# Side-chain swaps in a minibinder for a phage adaptor protein

The target is a phage adaptor protein from Bradyrhizobium, possibly a single domain of it. Its site combines an exposed strand edge with neighboring loops and helices, mixing hydrophobic and polar side chains.

Target sequence: MTLGELKAQFKLMLNNNVVNKSDTLVSLFINQSIMRLQRELRVPFMEKQILYTIPPDFTKLAIPSDLLELIAVMVDADADGILEYQLRKSSLTEVVRDSQIPGQAPRRYTRQGGSWILGPTPGAGDKVLIHYYAEFAALTEDTDTNTALKVAWDAVMYGALAAAYSYLKDVENRAEAEATYTQITQNLQKMADADELAADAVMAPALRLDTDGEW

The binder has 70 residues, forming three helices and a short strand.

Starting binder: SRLLRQASEQLRRMQELHARQPGLPGGGENLVFSFEMFLDSPEDPDDPALQEFKRRYRAFAADLRRAARQ

Computed backbone of the complex, before any changes:
């Protein structure tokens, strides 16, 4: 499913000449639906990892601009390729105290503005893995796609219909589109919470996983 | 933990695959992995290195997810 294909399906379902003639309004409602979906959904196909190599003179780790929710911060403190433990979220006071201890592996982290502060401070060459839920990639051209359109286009479409009916003051059709959106998103979340049913990023419409524990 | 050790083994194998084939996803100084990279990557069912990389990433992500719950 591309953005252009989703726009076409949305226009067919809405069947409203005023909205359908405005690419600006159609794009607005689809983007509002995607933004809503990424706030509400926490599933494996939203996961992202960054393996950060600690530079000399490290002070803080920039929070990725696409971060919705942190899952874990994990550390390879001796650069042997083994992630040994997770960092513990702690107070700024505890982290600052620990960051004064040179040459020890970090144990704690805290948020300070747009960054994380680690304590003790990691050494140059250490690996820090950030595991988090990420925003869906932006859609600008009709040929564009993202994970939401590939695995959850029906949720995006009914969310867009609900937004359009709100704009049109259509209370009854908005309520129906809202109920359908909620049912789809609750089903996606329930399936993702099941270990055996977690979504496959390649085969989202078929949300079937093999039974060996991979998703 | 055991899950972190298992995830680390998958990560090491992905890095080894990438060293032999730099065109695989997630290269660079800071490695970036996501399910979206498979959606945007060219599909070649006859590319055994890409298929092995995708398989290892799925195991890696699953082990990390389980470890984060502990």
């Amino acid at each position: 499913m591309t953005l252009g294909e989703l726009k076409a399906q949305f226009k067919l379902m809405l069947n409203n000449n005023v909205v359908n003639k405005s690419d600006t309004l159609v794009s607005l409602f689809i983007n509002q639906s995607i933004m809503r979906l990424q706030r509400e959904l926490r599933v494996p196909f939203m996961e992202k990892q960054i393996l950060y190599t600690i530079p000399p003179d490290f002070t803080k780790l920039a929070i990725p601009s696409d971060l919705l929710e942190l899952i874990a911060v994990m550390v390879d403190a001796d650069a042997d390729g083994i992630l040994e433990y997770q960092l513990r979220k702690s107070s700024l006071t505890e982290v600052v105290r620990d960051s004064q201890i040179p040459g020890q592996a970090p144990r704690r982290y805290t948020r300070q503005g747009g960054s994380w502060i680690l304590g003790p401070t990691p050494g140059a060459g250490d690996k820090v893995l950030i595991h988090y839920y990420a925003e869906f990639a932006a859609l600008t051209e009709d040929t564009d796609t993202n994970t939401a359109l590939k695995v959850a286009w029906d949720a995006v479409m009914y969310g867009a219909l609900a937004a359009a009916y709100s704009y049109l003051k259509d209370v009854e059709n908005r309520a129906e589109a809202e109920a359908t959106y909620t049912q789809i998103t609750q089903n996606l979340q329930k399936m993702a919470d099941a270990d055996e049913l977690a979504a496959d990023a390649v085969m989202a419409p078929a949300l079937r996983l093999d039974t060996d524990g991979e998703w | 933990s055991r899950l972190l050790r298992q995830a680390s083994e998958q990560l090491r194998r992905m890095q080894e695959l990438h060293a032999r084939q730099p065109g695989l996803p997630g290269g660079g100084e800071n490695l970036v992995f996501s399910f979206e990279m498979f959606l945007d990557s060219p599909e070649d069912p006859d590319d055994p290195a890409l298929q092995e990389f995708k398989r290892r990433y799925r195991a890696f992500a699953a082990d990390l997810r389980r470890a984060a719950r502990q």

Structures and outcomes here are all computed, so read every effect on binding as a prediction. Each mutant is made from the baseline, the best design so far, and compared with it. Swaps are always in the binder, and target residues are labelled as such.

## 1. V32->I/R65->H

V32, on the strand, rests against target I50. R65, in helix 3, touches target P44 and forms a salt bridge with target E47. What happens with isoleucine and histidine in their places?

Prediction: The mutant scores far below the baseline and has no reliable bound pose. Histidine, shorter and mostly neutral, probably cannot maintain the salt bridge, though either swap could be responsible.

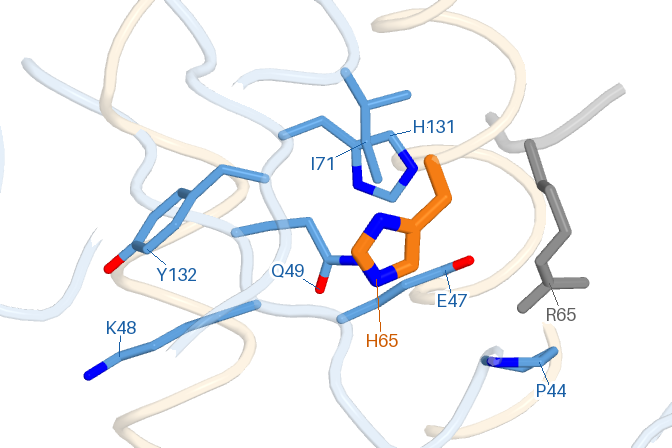
R65->H overlaid on the baseline pose, with the old side chain gray, the new one orange, and target residues including P44 and E47 blue. Dashes in these pictures mark polar contacts in a single prediction; the text follows the consensus of the predictions, so the two can differ.

## 2. R58->L/L64->I

In helix 3, R58 grazes target E214 and W215, while L64 nestles among target Q49, M74, L129 and H131. How does removing one's charge and reshaping the other play out?

Prediction: A large predicted loss, with the binder's placement uncertain. Isoleucine branches closer to the backbone than leucine and may fit this pocket poorly; losing the charge near target E214 could also matter.

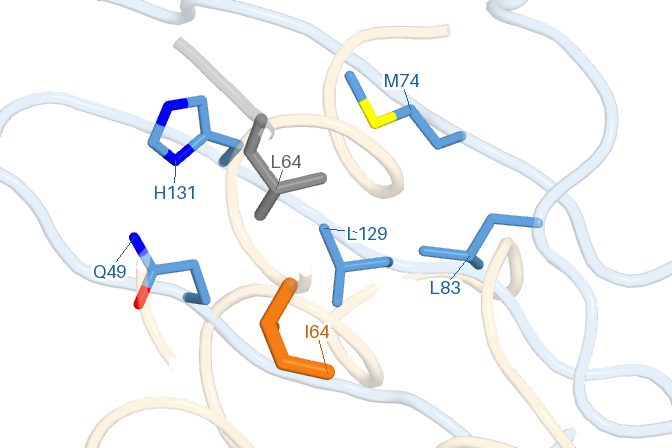
L64->I overlaid on the baseline pose, among target Q49, M74, L129 and H131.

## 3. L11->Q/R69->N

L11, in helix 1, leans on target L51, and R69, in helix 3, has no lasting target contact. What if both become amides?

Prediction: No convincing complex forms, and the mutant falls far below the baseline. Glutamine may weaken a hydrophobic contact, and asparagine generally suits helices less well than arginine.

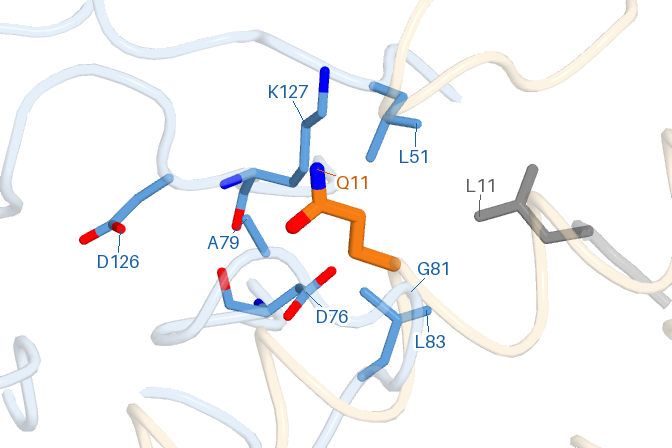
L11->Q overlaid on the baseline pose, near target L51 and L83.

## 4. E36->Y/A68->Y

E36, in helix 2, lightly touches target A137, N146 and T147. A68, in helix 3, skims target I71, A72, M74 and Q86. How does tyrosine fare at both?

Prediction: The predicted loss is large, and the docking is unreliable. One or both rings may be too bulky for the available space.

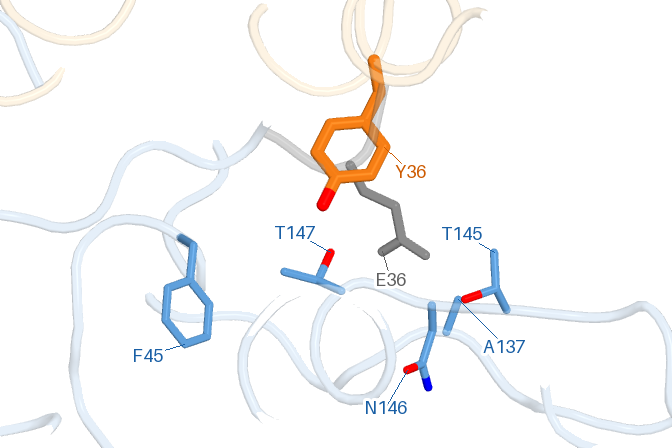
E36->Y overlaid on the baseline pose, beside target A137, N146 and T147.

## 5. R55->K/R65->K

In helix 3, R55 has no persistent target partner, whereas R65 meets target P44 and pairs with target E47. What does lysine do at these positions?

Prediction: This mutant scores far below the baseline, without a dependable pose. Charge is conserved, so arginine's reach or its broad hydrogen-bonding tip may matter, more plausibly at the contacting position, 65.

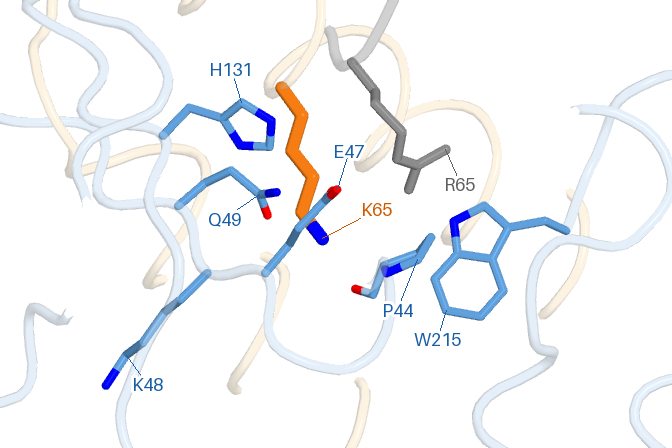
R65->K overlaid on the baseline pose, near target P44 and E47.

## 6. L39->I/D63->L

L39, in helix 2, lies against target T147 and K150, and its backbone hydrogen-bonds to the latter. D63, in helix 3, makes no regular target contact. What follows from isoleucine at 39 and leucine at 63?

Prediction: A predicted gain, and both swaps enter the baseline. The pose shifts: I39 touches target N146 as well as T147 and K150, without the old hydrogen bond, and binder S1 gains a backbone hydrogen bond with target E84. L63 still has no stable target partner. Isoleucine may fit the surface better, or leucine may stabilize helix 3 relative to aspartate.

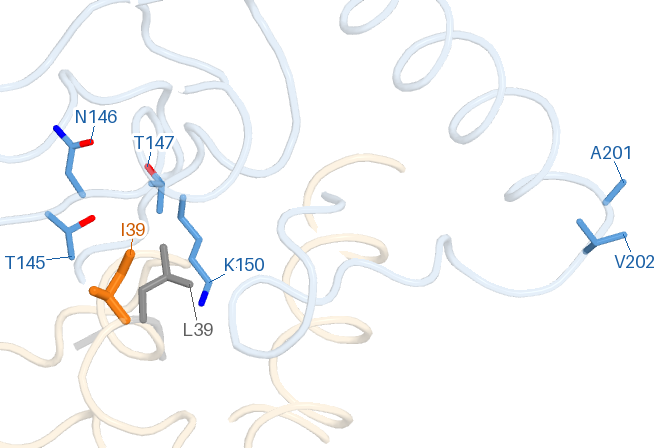
L39->I beside target T145, N146, T147 and K150.

## 7. V32->R/A68->Q

V32 now contacts target K48 and I50, while A68 brushes target I71, A72, M74 and Q86. What do longer, polar side chains bring?

Prediction: The mutant scores below the baseline. Q68 meets target I71 and hydrogen-bonds to target H131, while R32 keeps only target I50, perhaps repelled by target K48. The binder shifts, bringing L11 onto target L51 but separating S1, L4 and L64 from target E84, L83 and Q49, respectively. These losses may outweigh the new contacts.

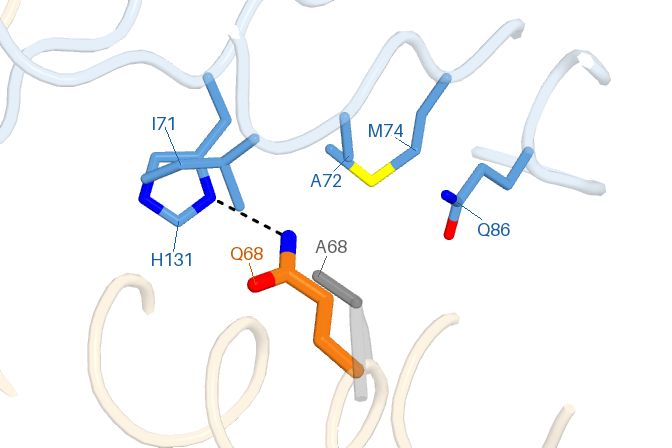
A68->Q among target I71, M74, Q86 and H131.

## 8. R5->L/Y57->S

R5, in helix 1, only just reaches target I82 and L83. Y57, in helix 3, rests on target Q49 and hydrogen-bonds to it. How do leucine and serine compare?

Prediction: A large predicted loss leaves no trustworthy pose. Serine retains a hydroxyl but is probably too short to reach target Q49, and it lacks the ring's packing surface. R5->L may contribute too.

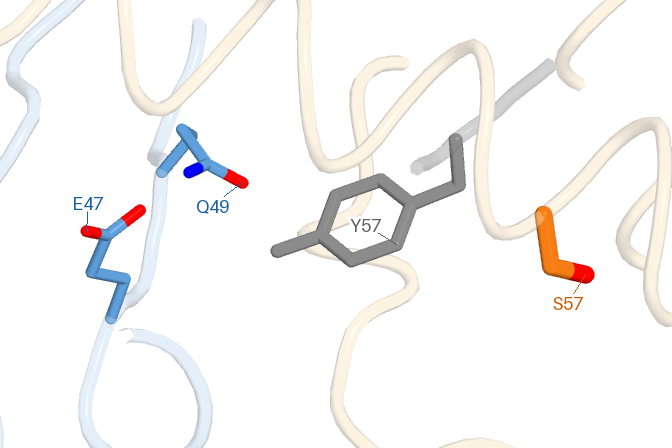
Y57->S overlaid on the baseline pose, with target E47 and Q49.

## 9. F35->M/R65->Y

F35, in helix 2, sits against target P44 and F45. R65 touches target P44, E47 and E196, keeping its salt bridge. What if position 35 loses a ring and position 65 gains one?

Prediction: The binder cannot be placed with confidence and scores far below the baseline. Methionine lacks phenylalanine's flat face, and tyrosine cannot form the salt bridge; either could loosen the modelled grip around target P44.

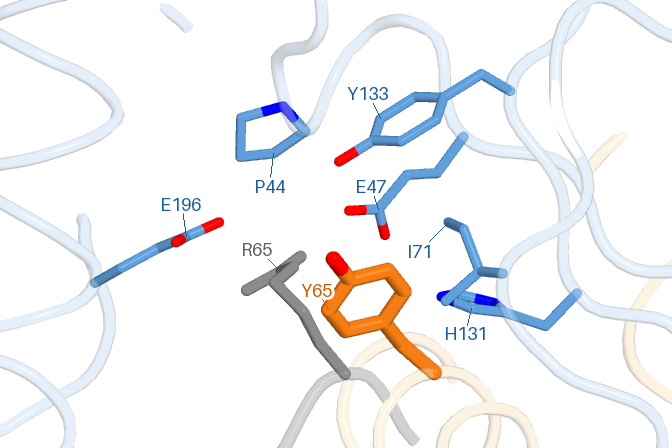
R65->Y overlaid on the baseline pose, near target P44, E47 and E196.

## 10. L4->V/V32->I

L4, in helix 1, covers target M74, L83 and Y85, and V32 adjoins target K48 and I50. What comes of removing a carbon from the first and adding one to the second?

Prediction: The result is a large predicted loss, with no settled pose. Valine may fall short of the hydrophobic patch, or isoleucine may crowd the paired strands.

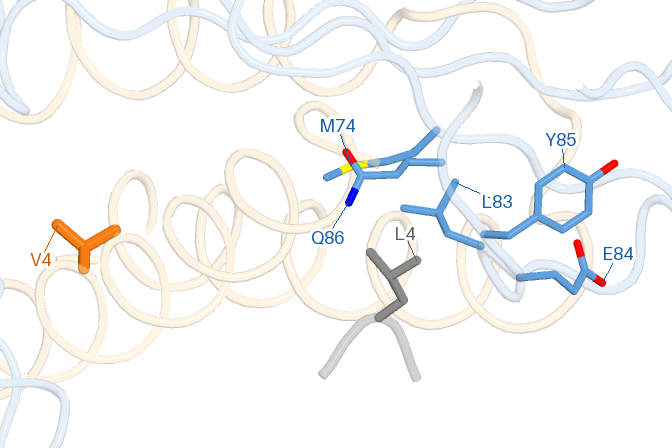
L4->V overlaid on the baseline pose, against target M74, L83 and Y85.

## 11. L31->A/S34->N

L31, on the strand, meets target L51 through both packing and a backbone hydrogen bond. S34, in the following loop, touches target K48. What changes with alanine and asparagine?

Prediction: The mutant scores about level with the baseline, which stays. A31 loses the packing but keeps the backbone bond, and N34 still touches target K48. Binder L11 meets target L51 and binder E29 hydrogen-bonds to target T53, while S1 releases target E84. Backbone pairing seems more important than side-chain size at 31, although the new contacts may compensate.

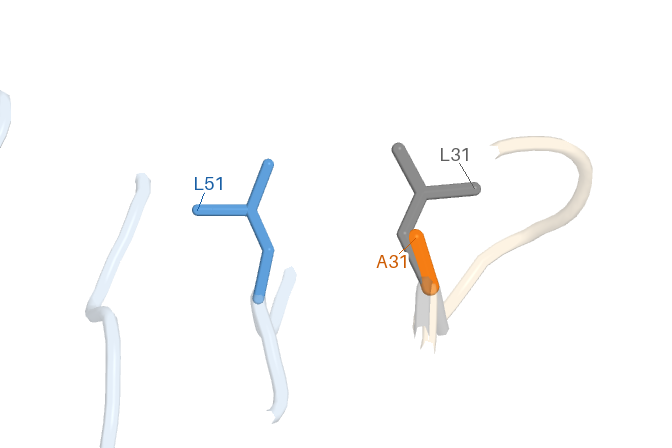
L31->A beside target L51.

## 12. L31->Q/E36->Q

L31 pairs with and leans on target L51. E36 now lies against target N146 and T147, hydrogen-bonding to the latter's backbone and side chain. How does glutamine do at both?

Prediction: It scores above the baseline, and both swaps carry forward. Q31 preserves leucine's contacts. Q36 touches target A137 and N146, keeping only the backbone bond at target T147, and binder F35 regains target W215. A neutral amide may suit this loop region better than a carboxylate, but neither swap is tested alone.

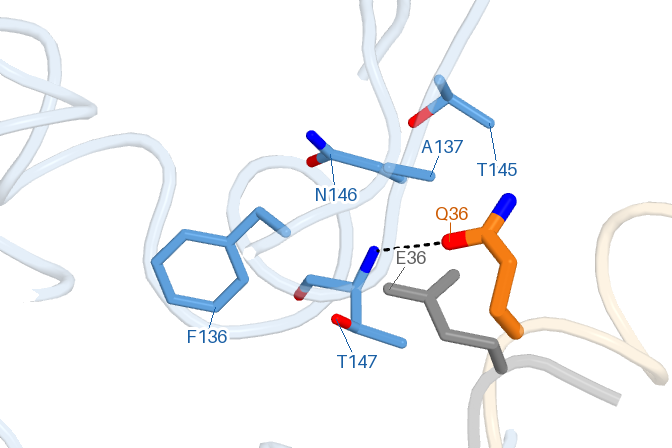
E36->Q near target A137, N146 and T147.

## 13. E29->D/S34->H

These loop residues flank the strand: E29 has no consistent target contact, and S34 rests on target K48. What is the effect of a shorter acid and a histidine ring?

Prediction: A large predicted loss, and the bound arrangement is unresolved. Since asparagine is tolerated at 34 in mutant 11, histidine may exceed the room there. Aspartate could also alter the preceding loop.

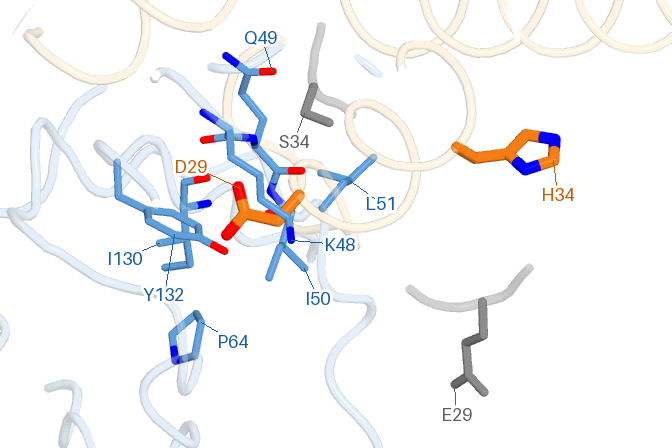
E29->D/S34->H overlaid on the baseline pose, along target K48, Q49, I50 and L51.

## 14. Q31->L/L64->W

Q31 pairs with target L51, and L64 sits among target Q49, M74, L129 and H131. What happens when leucine returns to 31 and tryptophan enters at 64?

Prediction: The mutant lands far below the baseline, lacking a credible pose. Earlier baselines accommodate L31, so the likelier cause is a tryptophan too large for the pocket.

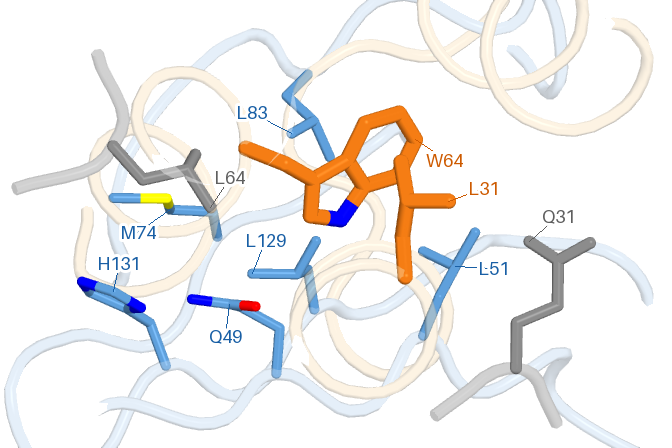
Q31->L/L64->W overlaid on the baseline pose, with target L51, M74, L129 and H131.

## 15. S1->E/Y57->F

S1, at the binder's tip, now only grazes target E84. Y57 packs against and hydrogen-bonds to target Q49. What results from adding a charge at 1 and removing the hydroxyl at 57?

Prediction: A predicted loss. E1 remains a glancing contact, and F57 loses the hydrogen bond and most of the packing. Binder F33 gains packing against target Q49 and binder R66 a salt bridge with target D200, apparently too little to compensate. Together with mutant 8, this suggests that 57 needs both reach and a hydroxyl, though E1 could also be repelled by target E84.

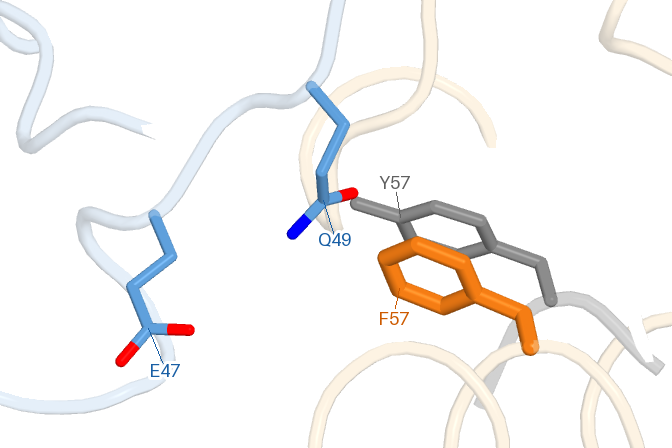
Y57->F beside target E47 and Q49.

## 16. V32->I/A68->R

V32 contacts target K48 and I50, and A68 lies at the fringe of target I71, A72, M74 and Q86. How do isoleucine and arginine fare?

Prediction: They score far below the baseline, with no well-defined complex. Arginine may crowd its surroundings. V32->I also appears in mutants 1 and 10, which makes it suspect without isolating it.

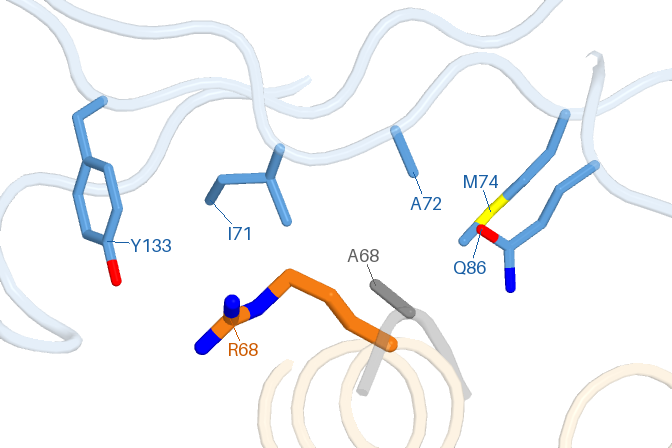
A68->R overlaid on the baseline pose, near target I71, M74 and Q86.

## 17. E29->T/L63->Y

Neither E29, in a loop, nor L63, in helix 3, holds a lasting target contact. What do threonine and tyrosine change?

Prediction: The predicted loss is large, and no reliable pose emerges. The contacts do not explain it; an effect on the binder's own fold is possible.

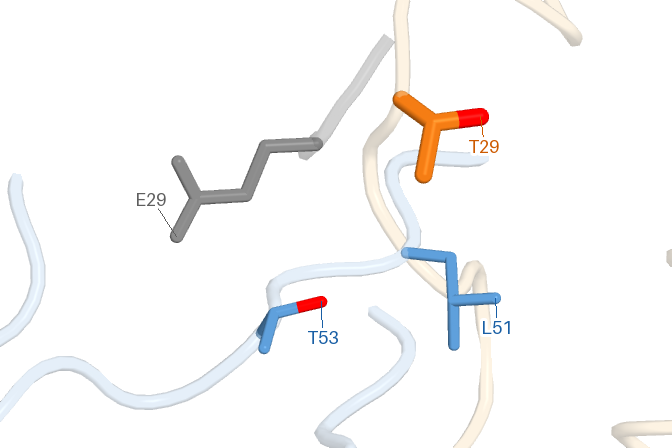
E29->T overlaid on the baseline pose, near target L51 and T53.

## What this target wants from a binder

The best design is mutant 12, carrying L31->Q/E36->Q/L39->I/D63->L. It scores far above the starting design, and its interface is predicted with confidence.

Final binder: SRLLRQASEQLRRMQELHARQPGLPGGGENQVFSFQMFIDSPEDPDDPALQEFKRRYRAFAALLRRAARQ

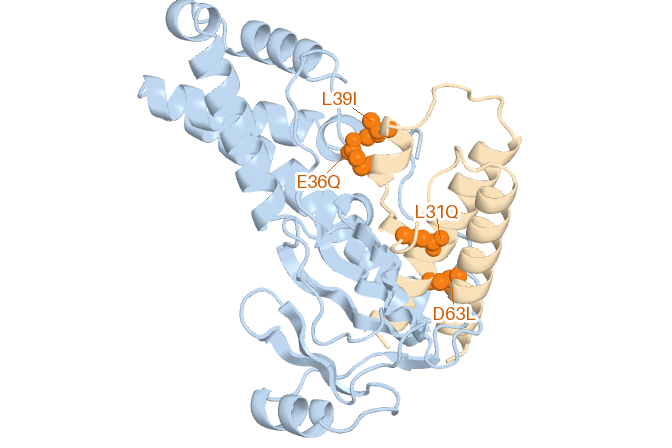
The final complex, with the target pale blue, the binder pale orange, and side chains that differ from the start as orange spheres.

Because the swaps come in pairs, preferences at single positions are inferences. The predictions favor a short strand whose backbone, at 31 and 33, pairs with target L51 and Q49. Position 31 accepts leucine, alanine or glutamine, while 32 does best as valine against target K48 and I50.

Around the strand, they favor closely fitted hydrophobic side chains: L4 on target M74, L83 and Y85; F35 on target P44, F45 and W215; I39 beside target T147 and K150; and L64 against target M74, L129 and H131. The favored polar contacts are glutamine at 36 bonding to the backbone of target T147, tyrosine at 57 bonding to target Q49, and arginine at 65 forming salt bridges with target E47 and E196.

The predictions argue against bulky residues at 34 and 68, shortening L4, and replacing V32, Y57, L64 or R65, even with close chemical relatives.